Side-chain changes in a nanobody modelled against an Allobacillus DUF2624 family protein

The starting design was a nanobody whose three binding loops (CDRs) lay against a largely helical surface of its target, a DUF2624 family protein from an unclassified Allobacillus. All structures and binding effects described here were computed, not measured.

Target: MNVNYFHQYRVVRMCQHCWSYICIKGTDYRKVDYMIKQLVRMKLAQTSPKEIVQYSQRYNIPLSMSQSEQLLDFIHTKKIDPFSEKDRSLTFSYIEKNIGRQEAINAKKLLEKLAKEYNLEHLL

Starting nanobody: EVQLVESGGGLVQPGGSLRLSCTASGMISRFNLMGWYRQAPGNQRELAATILTTGNTAYADSVKGRFTISRDKNTVYLQMNSLKPEDTAVYYCHLLTLTSAFPFEEYWGQGTQVTVSS

Structure prediction before any mutation:
Amino acid sequence: MNVNYFHQYRVVRMCQHCWSYICIKGTDYRKVDYMIKQLVRMKLAQTSPKEIVQYSQRYNIPLSMSQSEQLLDFIHTKKIDPFSEKDRSLTFSYIEKNIGRQEAINAKKLLEKLAKEYNLEHLL
Amino acid sequence: EVQLVESGGGLVQPGGSLRLSCTASGMISRFNLMGWYRQAPGNQRELAATILTTGNTAYADSVKGRFTISRDKNTVYLQMNSLKPEDTAVYYCHLLTLTSAFPFEEYWGQGTQVTVSS
């Protein structure tokens, strides 16, 4: 398999099997959602500012290294849960007040693009 | 490069048992999800069982009480008891792991055939 094929399938199809047509019944599929949430929470806890810059560039939503550092410091210090609407609102309010309004818009767009890319919108 | 090496499939009579294993090799995060999906001819691939690094498990309703998933680091095991003809399928090892280039990457084994027939 070539690299482009692997890349496309891995990214596009990663979450589809967890909630695809074939995973339509049973409480165990809700347990799969919980396990996916735990992976995302762990990923956010380990995410570096360099990774945020990479994601922002991939999705054409500019965030600088300095802005990414500020954002992640807030996220890690406050132990932000990305699946909590309250915590997301706190994060966007922090960015707007302390970094800038455009940067808050940019961060919200980045979250939306990542959630869509990984088929995680239903968990938000 | 991450590789998944599966073993343990075969032919067994109804009521019998099999134990599948799968080892993930390569550079993977110590936080990951491993498990088994299965696909019978003419059907879509479906979850059988999955296990998080922390030990949390999930099972398809059709296998609860008969299948047990467990893991030792990057090796996952599926103990399949009280096998039925309906369990006949190709069983694929599945890995979902954290990465830095992408938040997650998904890997599949080549599959191992399980046949339950008299």
């Amino acid at each position: 398999m070539n690299v482009n094929y692997f890349h496309q399938y891995r990214v596009v199809r990663m979450c589809q099997h967890c909630w695809s047509y074939i995973c339509i019944k049973g409480t165990d599929y809700r347990k799969v959602d919980y396990m996916i949430k735990q992976l995302v929470r762990m990923k956010l806890a380990q995410t570096s500012p360099k990774e945020i810059v990479q994601y922002s560039q991939r999705y054409n939503i500019p965030l600088s290294m300095s802005q990414s550092e500020q954002l992640l410091d807030f996220i890690h210090t406050k132990k932000i849960d990305p699946f909590s609407e309250k915590d997301r609102s706190l994060t966007f309010s922090y960015i707007e007040k302390n970094i800038g309004r455009q940067e808050a818009i940019n961060a919200k767009k980045l979250l939306e693009k990542l959630a869509k890319e990984y088929n995680l919108e239903h968990l938000l | 490069e991450v590789q998944l090496v599966e073993s343990g499939g075969g032919l067994v009579q109804p009521g019998g048992s099999l134990r599948l294993s799968c080892t993930a090799s390569g550079m993977i995060s110590r936080f990951n999800l491993m498990g088994w999906y299965r696909q019978a001819p003419g059907n879509q691939r479906e979850l059988a069982a999955t296990i998080l690094t922390t030990g949390n498990t999930a099972y398809a309703d059709s296998v609860k009480g008969r299948f047990t998933i467990s893991r030792d680091k990057n090796t996952v095991y599926l103990q399949m008891n009280s096998l039925k003809p309906e369990d006949t399928a190709v069983y694929y090892c599945h890995l979902l792991t954290l990465t830095s280039a992408f938040p997650f990457e998904e890997y599949w084994g080549q599959g191992t055939q399980v046949t339950v027939s008299s």

Residues are numbered sequentially along each chain, not by an antibody scheme. The nanobody's Phe31, Leu33, Leu52, Leu96, Leu98 and Phe104 covered a hydrophobic patch comprising the target's Met35, Leu39, Val40 and Met42, while CDR3 extended to the target's Tyr55 and Tyr118. Every mutation was made in the nanobody, and each variant was compared with the baseline, the best design up to that point.

Variant 1 put glutamine in place of Leu33, which rested on the target's Met35, with phenylalanine in place of Glu105 and histidine in place of Tyr107, neither previously in steady contact. The calculation strongly disfavored it. No reliable pose emerged, possibly because a polar amide suited the methionine surface poorly, though the three effects could not be separated.

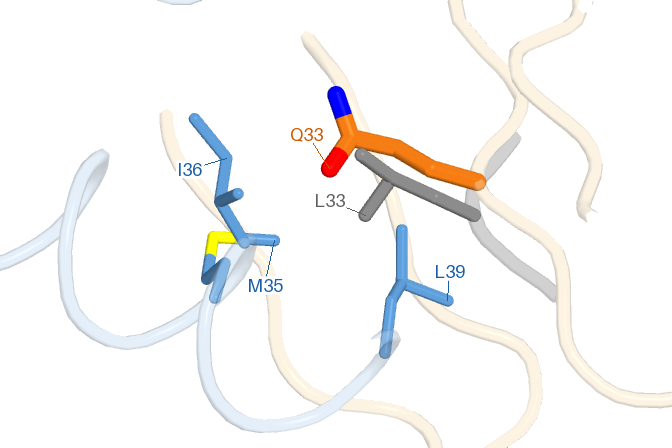
Glutamine in place of Leu33 near the target's Met35, Ile36 and Leu39, with old side chains gray, new ones orange and target residues blue. Each close-up shows one of several predicted models, with close polar atoms joined by dashes; the text goes by what most predictions agree on, which may be fewer bonds.

Variant 2 had tryptophan in place of Leu96, a CDR3 residue touching the target's Leu39. It was disfavored by the calculation. Tryptophan met the target's Ile36 instead, the pose shifted, and the nanobody's Phe104 lost the target's Leu39, suggesting that the ring was too bulky.

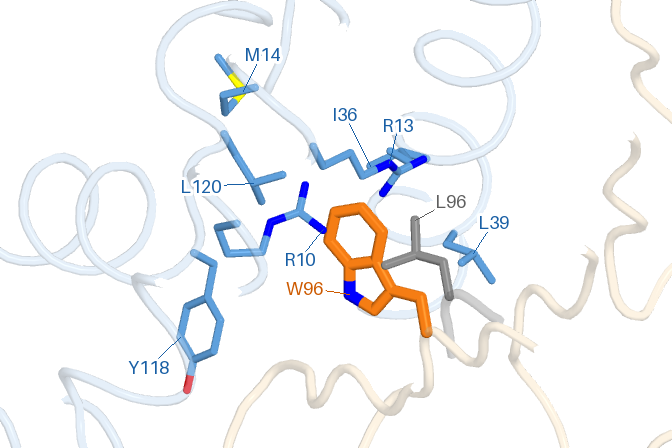
Tryptophan in place of Leu96, near the target's Ile36 and Leu39.

Variant 3 combined proline in place of Leu52, which covered the target's Met35, Gln38 and Leu39, with aspartate in place of Leu96, also against that Leu39. The pair was heavily disfavored and could not be placed with confidence. Either a constrained CDR2 backbone or a charge on the hydrophobic patch could have been responsible.

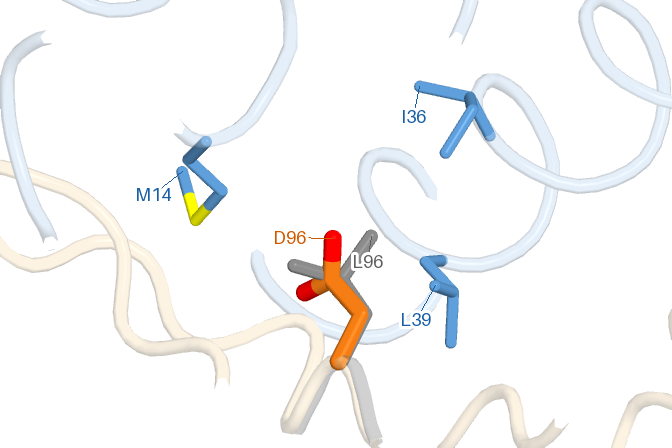
Aspartate in place of Leu96, overlaid on the earlier pose near the target's Ile36 and Leu39.

Variant 4 placed arginine in place of Pro103, which lay against the target's Tyr55 and Tyr118. The calculation favored it, and it became the baseline. Arginine formed a salt bridge with the target's Glu117 and a hydrogen bond with its Tyr118, so a long, positive side chain appeared to suit this spot. Other contacts also rearranged.

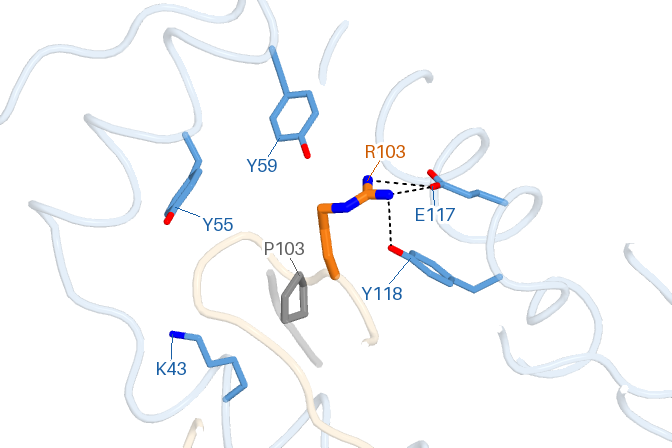
Arginine in place of Pro103, near the target's Glu117 and Tyr118.

Variant 5 introduced leucine in place of Asn56, proline in place of Ser100 and glycine in place of Ala101. Asparagine had grazed the target's Tyr34 and Met35, serine had touched its Glu51 and Tyr55, and alanine its Tyr55. This set was favored and carried forward. Leucine packed against the target's Tyr34, Met35 and Gln38, proline kept serine's partners, and the glycine backbone hydrogen-bonded to the target's Glu51 and Tyr59. Added nonpolar contact and a better-fitting turn may both have helped.

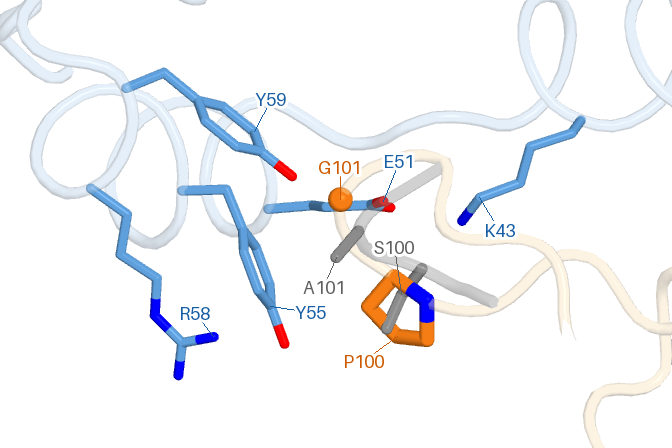
Proline in place of Ser100 and glycine in place of Ala101, near the target's Glu51, Tyr55 and Tyr59.

Variant 6 had leucine in place of Phe104, which now contacted the target's Ile36, Val40, Tyr118 and Leu120. The calculation was essentially indifferent, and phenylalanine stayed. Leucine retained only the packing and backbone hydrogen bond with the target's Tyr118, suggesting that a smaller hydrophobic group could suffice.

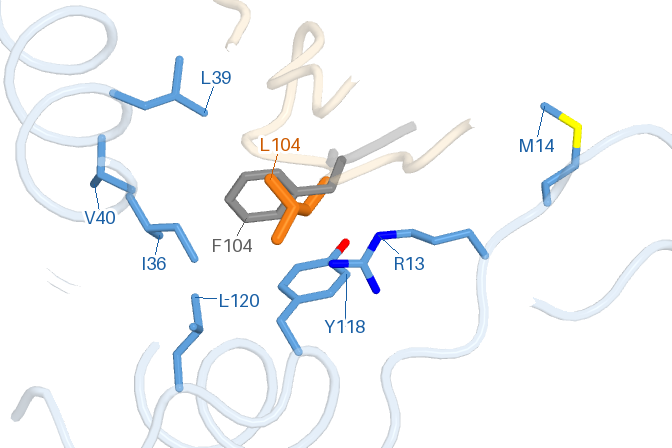
Leucine in place of Phe104, near the target's Ile36, Val40 and Tyr118.

Variant 7 paired tyrosine in place of that same Phe104 with alanine in place of Gly101, whose backbone bonded to the target's Glu51 and Tyr59. It was strongly disfavored. In a shifted pose, alanine had no steady partner, tyrosine moved to the target's Tyr29 and Val32, and the nanobody's Arg103 lost its salt bridge. The added hydroxyl may have been unwelcome in the hydrophobic site.

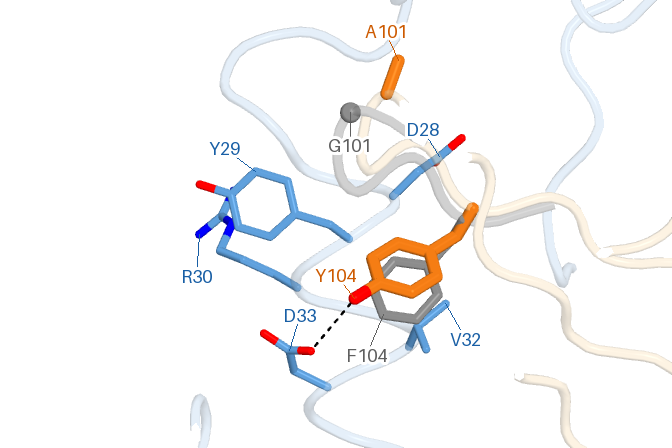
Tyrosine in place of Phe104 and alanine in place of Gly101, with the old binder overlaid on the new pose near the target's Tyr29 and Val32.

Variant 8 used tyrosine in place of Leu33, then on the target's Met35, Ile36 and Leu39, and phenylalanine in place of Leu56, on its Tyr34, Met35 and Gln38. The calculation disfavored this by a wide margin. The pose moved and each ring reached fewer residues than its predecessor, as though at least one did not fit.

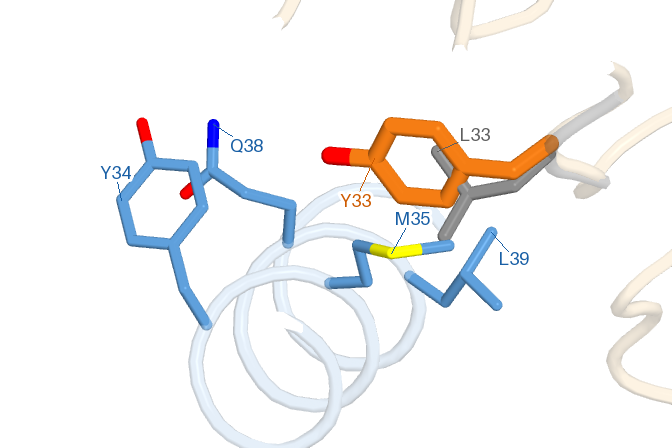
Tyrosine in place of Leu33, with the old binder overlaid on the new pose near the target's Met35 and Leu39.

Variant 9 had arginine in place of Leu33 and isoleucine in place of Ala58, both at the target's Met35, plus leucine in place of Phe104, beside its Tyr118. It was sharply disfavored, yielding no dependable pose. Since Leu104 alone had been tolerated, a buried charge or crowding near the methionine seemed likelier causes.

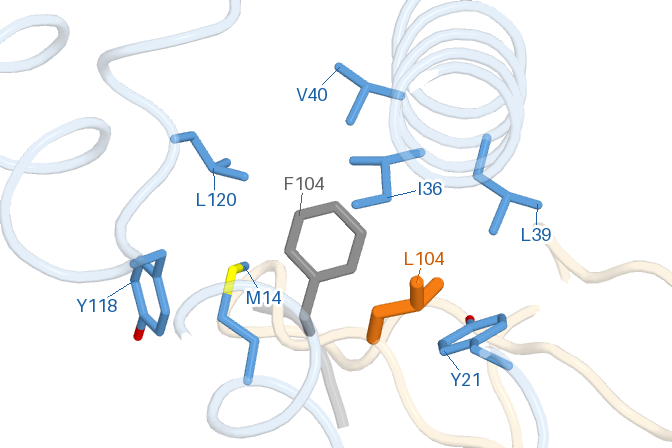
Leucine in place of Phe104, near the target's Leu39, Val40 and Tyr118.

Variant 10 carried serine in place of Thr54, which touched the target's Met42, glutamate in place of Pro100, on its Glu51 and Tyr55, and alanine in place of Gly101, bonded to its Glu51 and Tyr59. It was neither favored nor disfavored, leaving the baseline unchanged. Serine made little contact, and both CDR3 replacements lay on the target's Tyr55, although glutamate approached the like-charged Glu51. This tolerance pointed toward Tyr104 as the main problem in variant 7.

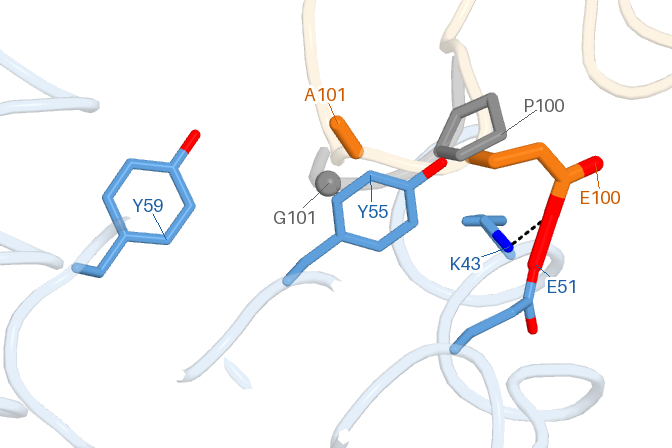
Glutamate in place of Pro100 and alanine in place of Gly101, near the target's Glu51 and Tyr55.

Variant 11 put leucine in place of Arg103, the partner of the target's Glu117 and Tyr118. The calculation disfavored the mutation. Leucine only brushed the target's Tyr59, Leu114 and Tyr118, supporting a role for arginine's reach and polar bonds.

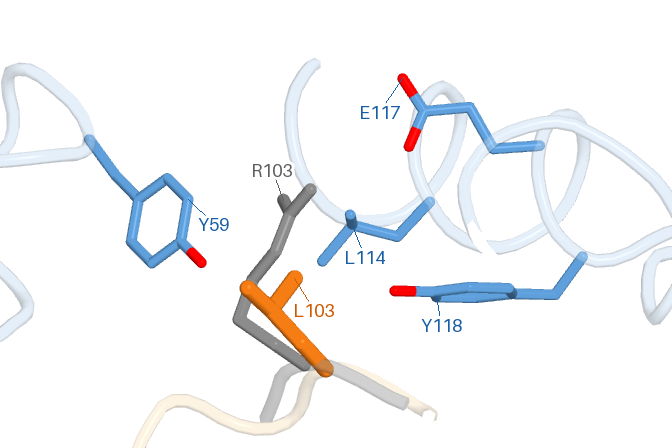
Leucine in place of Arg103, near the target's Glu117 and Tyr118.

Variant 12 had tyrosine in place of Glu106, which touched the target's Met14. This was disfavored. Tyrosine found the target's Trp19, but the pose shifted and the nanobody's Leu33 and Leu56 each lost a contact, apparently trading central packing for a peripheral gain.

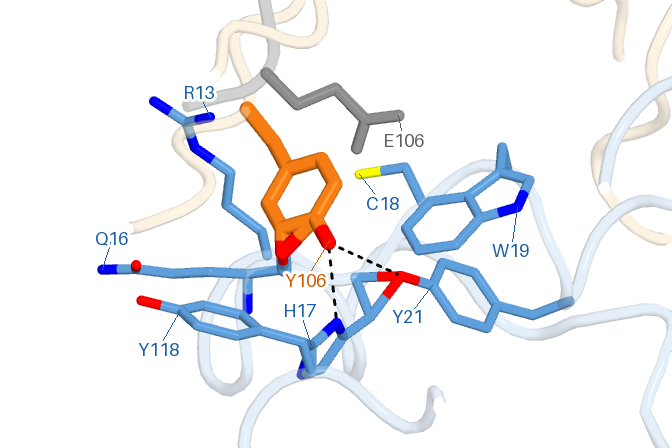
Tyrosine in place of Glu106, near the target's Cys18 and Trp19.

Variant 13 introduced glutamine in place of Phe104, amid the target's Ile36, Val40, Tyr118 and Leu120. The calculation strongly disfavored it and found no convincing pose. Given that leucine was accepted, polarity was a likelier cause than loss of the ring.

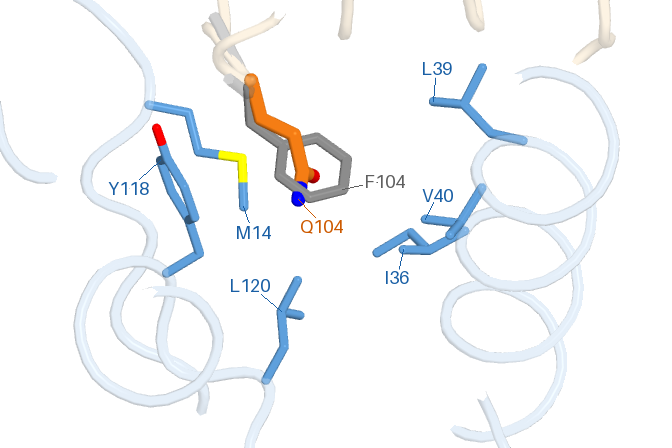
Glutamine in place of Phe104, overlaid on the earlier pose near the target's Ile36, Val40 and Tyr118.

Variant 14 combined lysine in place of Leu96, aspartate in place of Phe102 and leucine in place of Arg103. These had contacted, respectively, the target's Ile36 and Leu39, Lys43 and Leu44, and Glu117 and Tyr118. The combination was disfavored. In an altered pose, aspartate formed a salt bridge with the target's Arg58, leucine reached its Val40, Lys43 and Tyr118, and lysine kept only its Leu39. The new bonds apparently could not offset lost packing and arginine's removal.

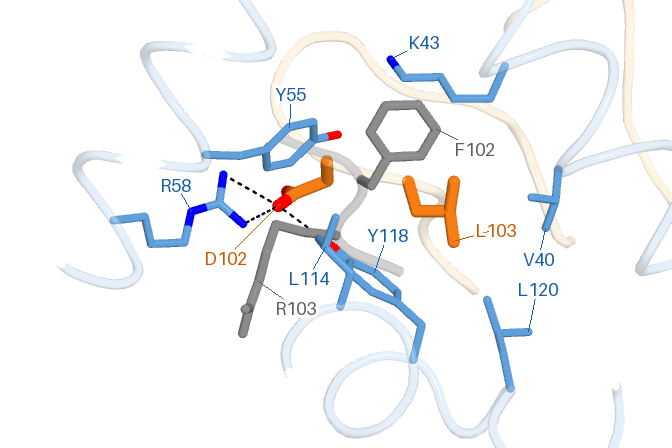
Aspartate in place of Phe102 and leucine in place of Arg103, near the target's Lys43, Arg58 and Tyr118.

Variant 15 had glutamine in place of Pro100, on the target's Glu51 and Tyr55, and arginine in place of Phe104, in the site beside its Tyr118. It was heavily disfavored by the calculation. Glutamine made only glancing contacts, and arginine moved to the target's Trp19, consistent with the hydrophobic site rejecting a charge.

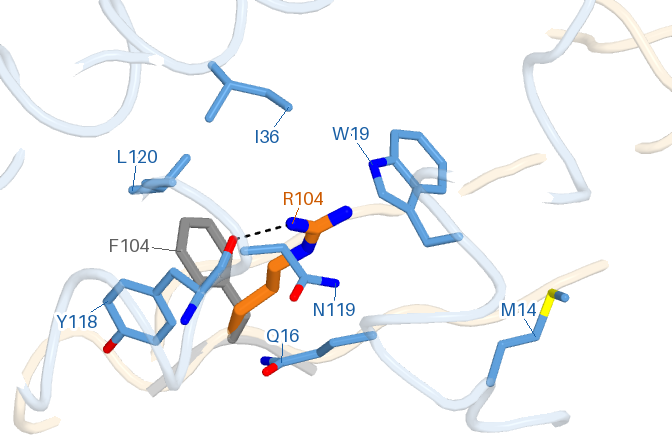
Arginine in place of Phe104, near the target's Trp19, Ile36 and Tyr118.

Variant 16 placed glycine in place of both Thr99, which skimmed the target's Lys43 and Glu51, and Glu105, which had no steady partner. The calculation favored the pair, making this the baseline. Contacts were essentially unchanged and did not explain the gain, though CDR3 may have bent more easily.

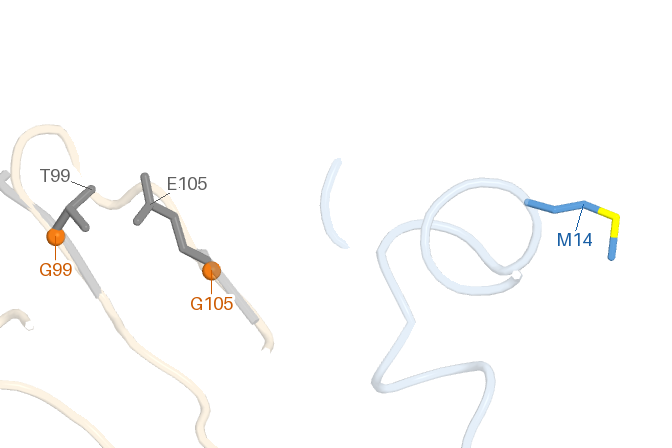
Glycine in place of Thr99 and Glu105, with the target's Met14.

Variant 17 had leucine in place of Phe31, on the target's Met42, Lys43 and Gln46, and phenylalanine in place of Leu96, on its Ile36 and Leu39. It was disfavored. Both positions kept their partners, but the pose shifted and the nanobody's Arg30 lost its hydrogen bond to the target's Gln46. As in variant 2, bulk at position 96 may have contributed.

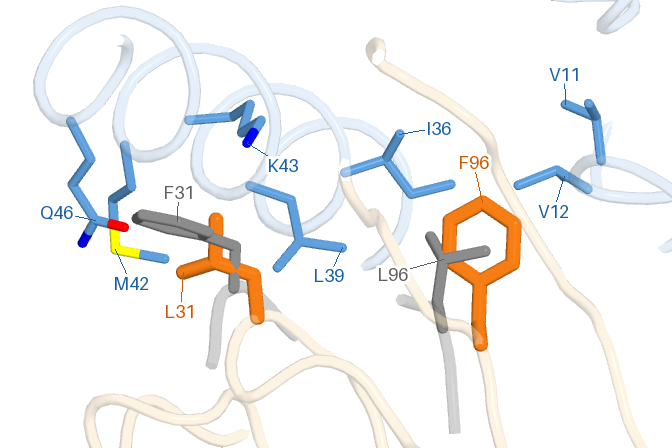
Leucine in place of Phe31 and phenylalanine in place of Leu96, near the target's Ile36, Leu39 and Met42.

Variant 18 introduced tyrosine in place of Ala58, tryptophan in place of Gly101 and phenylalanine in place of Glu106, which had contacted, respectively, the target's Met35, Glu51 and Tyr59, and Cys18. The calculation disfavored them together. Tyrosine hydrogen-bonded to the target's Asp28, tryptophan spread over its Tyr55, Arg58 and Tyr59, and phenylalanine met its Trp19. However, the pose moved and the nanobody's Leu33, Leu52 and Leu56 each lost a partner, suggesting that the rings displaced the central packing.

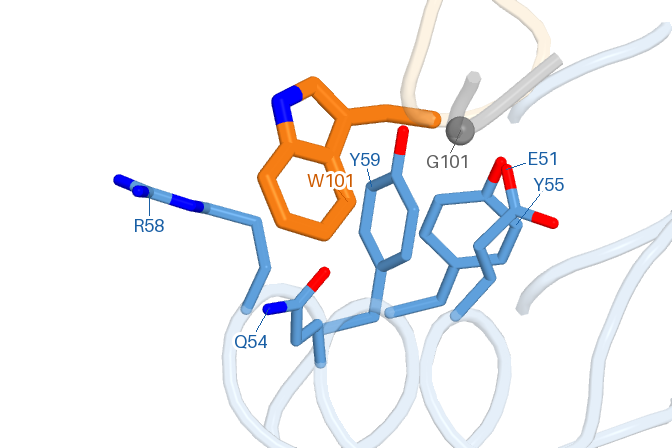
Tryptophan in place of Gly101, near the target's Tyr55, Arg58 and Tyr59.

The best design was variant 16, which carried Leu56, Gly99, Pro100, Gly101, Arg103 and Gly105. The calculation strongly favored it over the start and modelled its interface confidently.

Final nanobody: EVQLVESGGGLVQPGGSLRLSCTASGMISRFNLMGWYRQAPGNQRELAATILTTGLTAYADSVKGRFTISRDKNTVYLQMNSLKPEDTAVYYCHLLTLGPGFRFGEYWGQGTQVTVSS

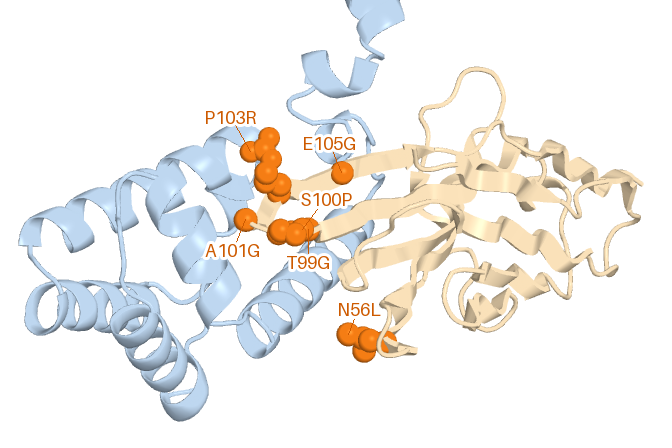
The final complex, with the target pale blue, the nanobody pale orange and side chains differing from the start as orange spheres.

Overall, the predictions favored moderately sized hydrophobic side chains over the target's Met35, Ile36, Leu39 and Met42, supplied by the nanobody's leucines at 33, 52, 56, 96 and 98 and flanked by Phe31 and Phe102. Nanobody position 104, beside the target's Tyr118, called for phenylalanine or leucine. Arginine was preferred at 103, although its salt bridge was not among the final model's contacts. Glycines at 99 and 105 were favored as a pair, while 100 and 101 tolerated some variation. The predictions argued against polar or charged groups at 33, 96 and 104, and against larger rings that crowded the central patch or gained peripheral contacts at its expense.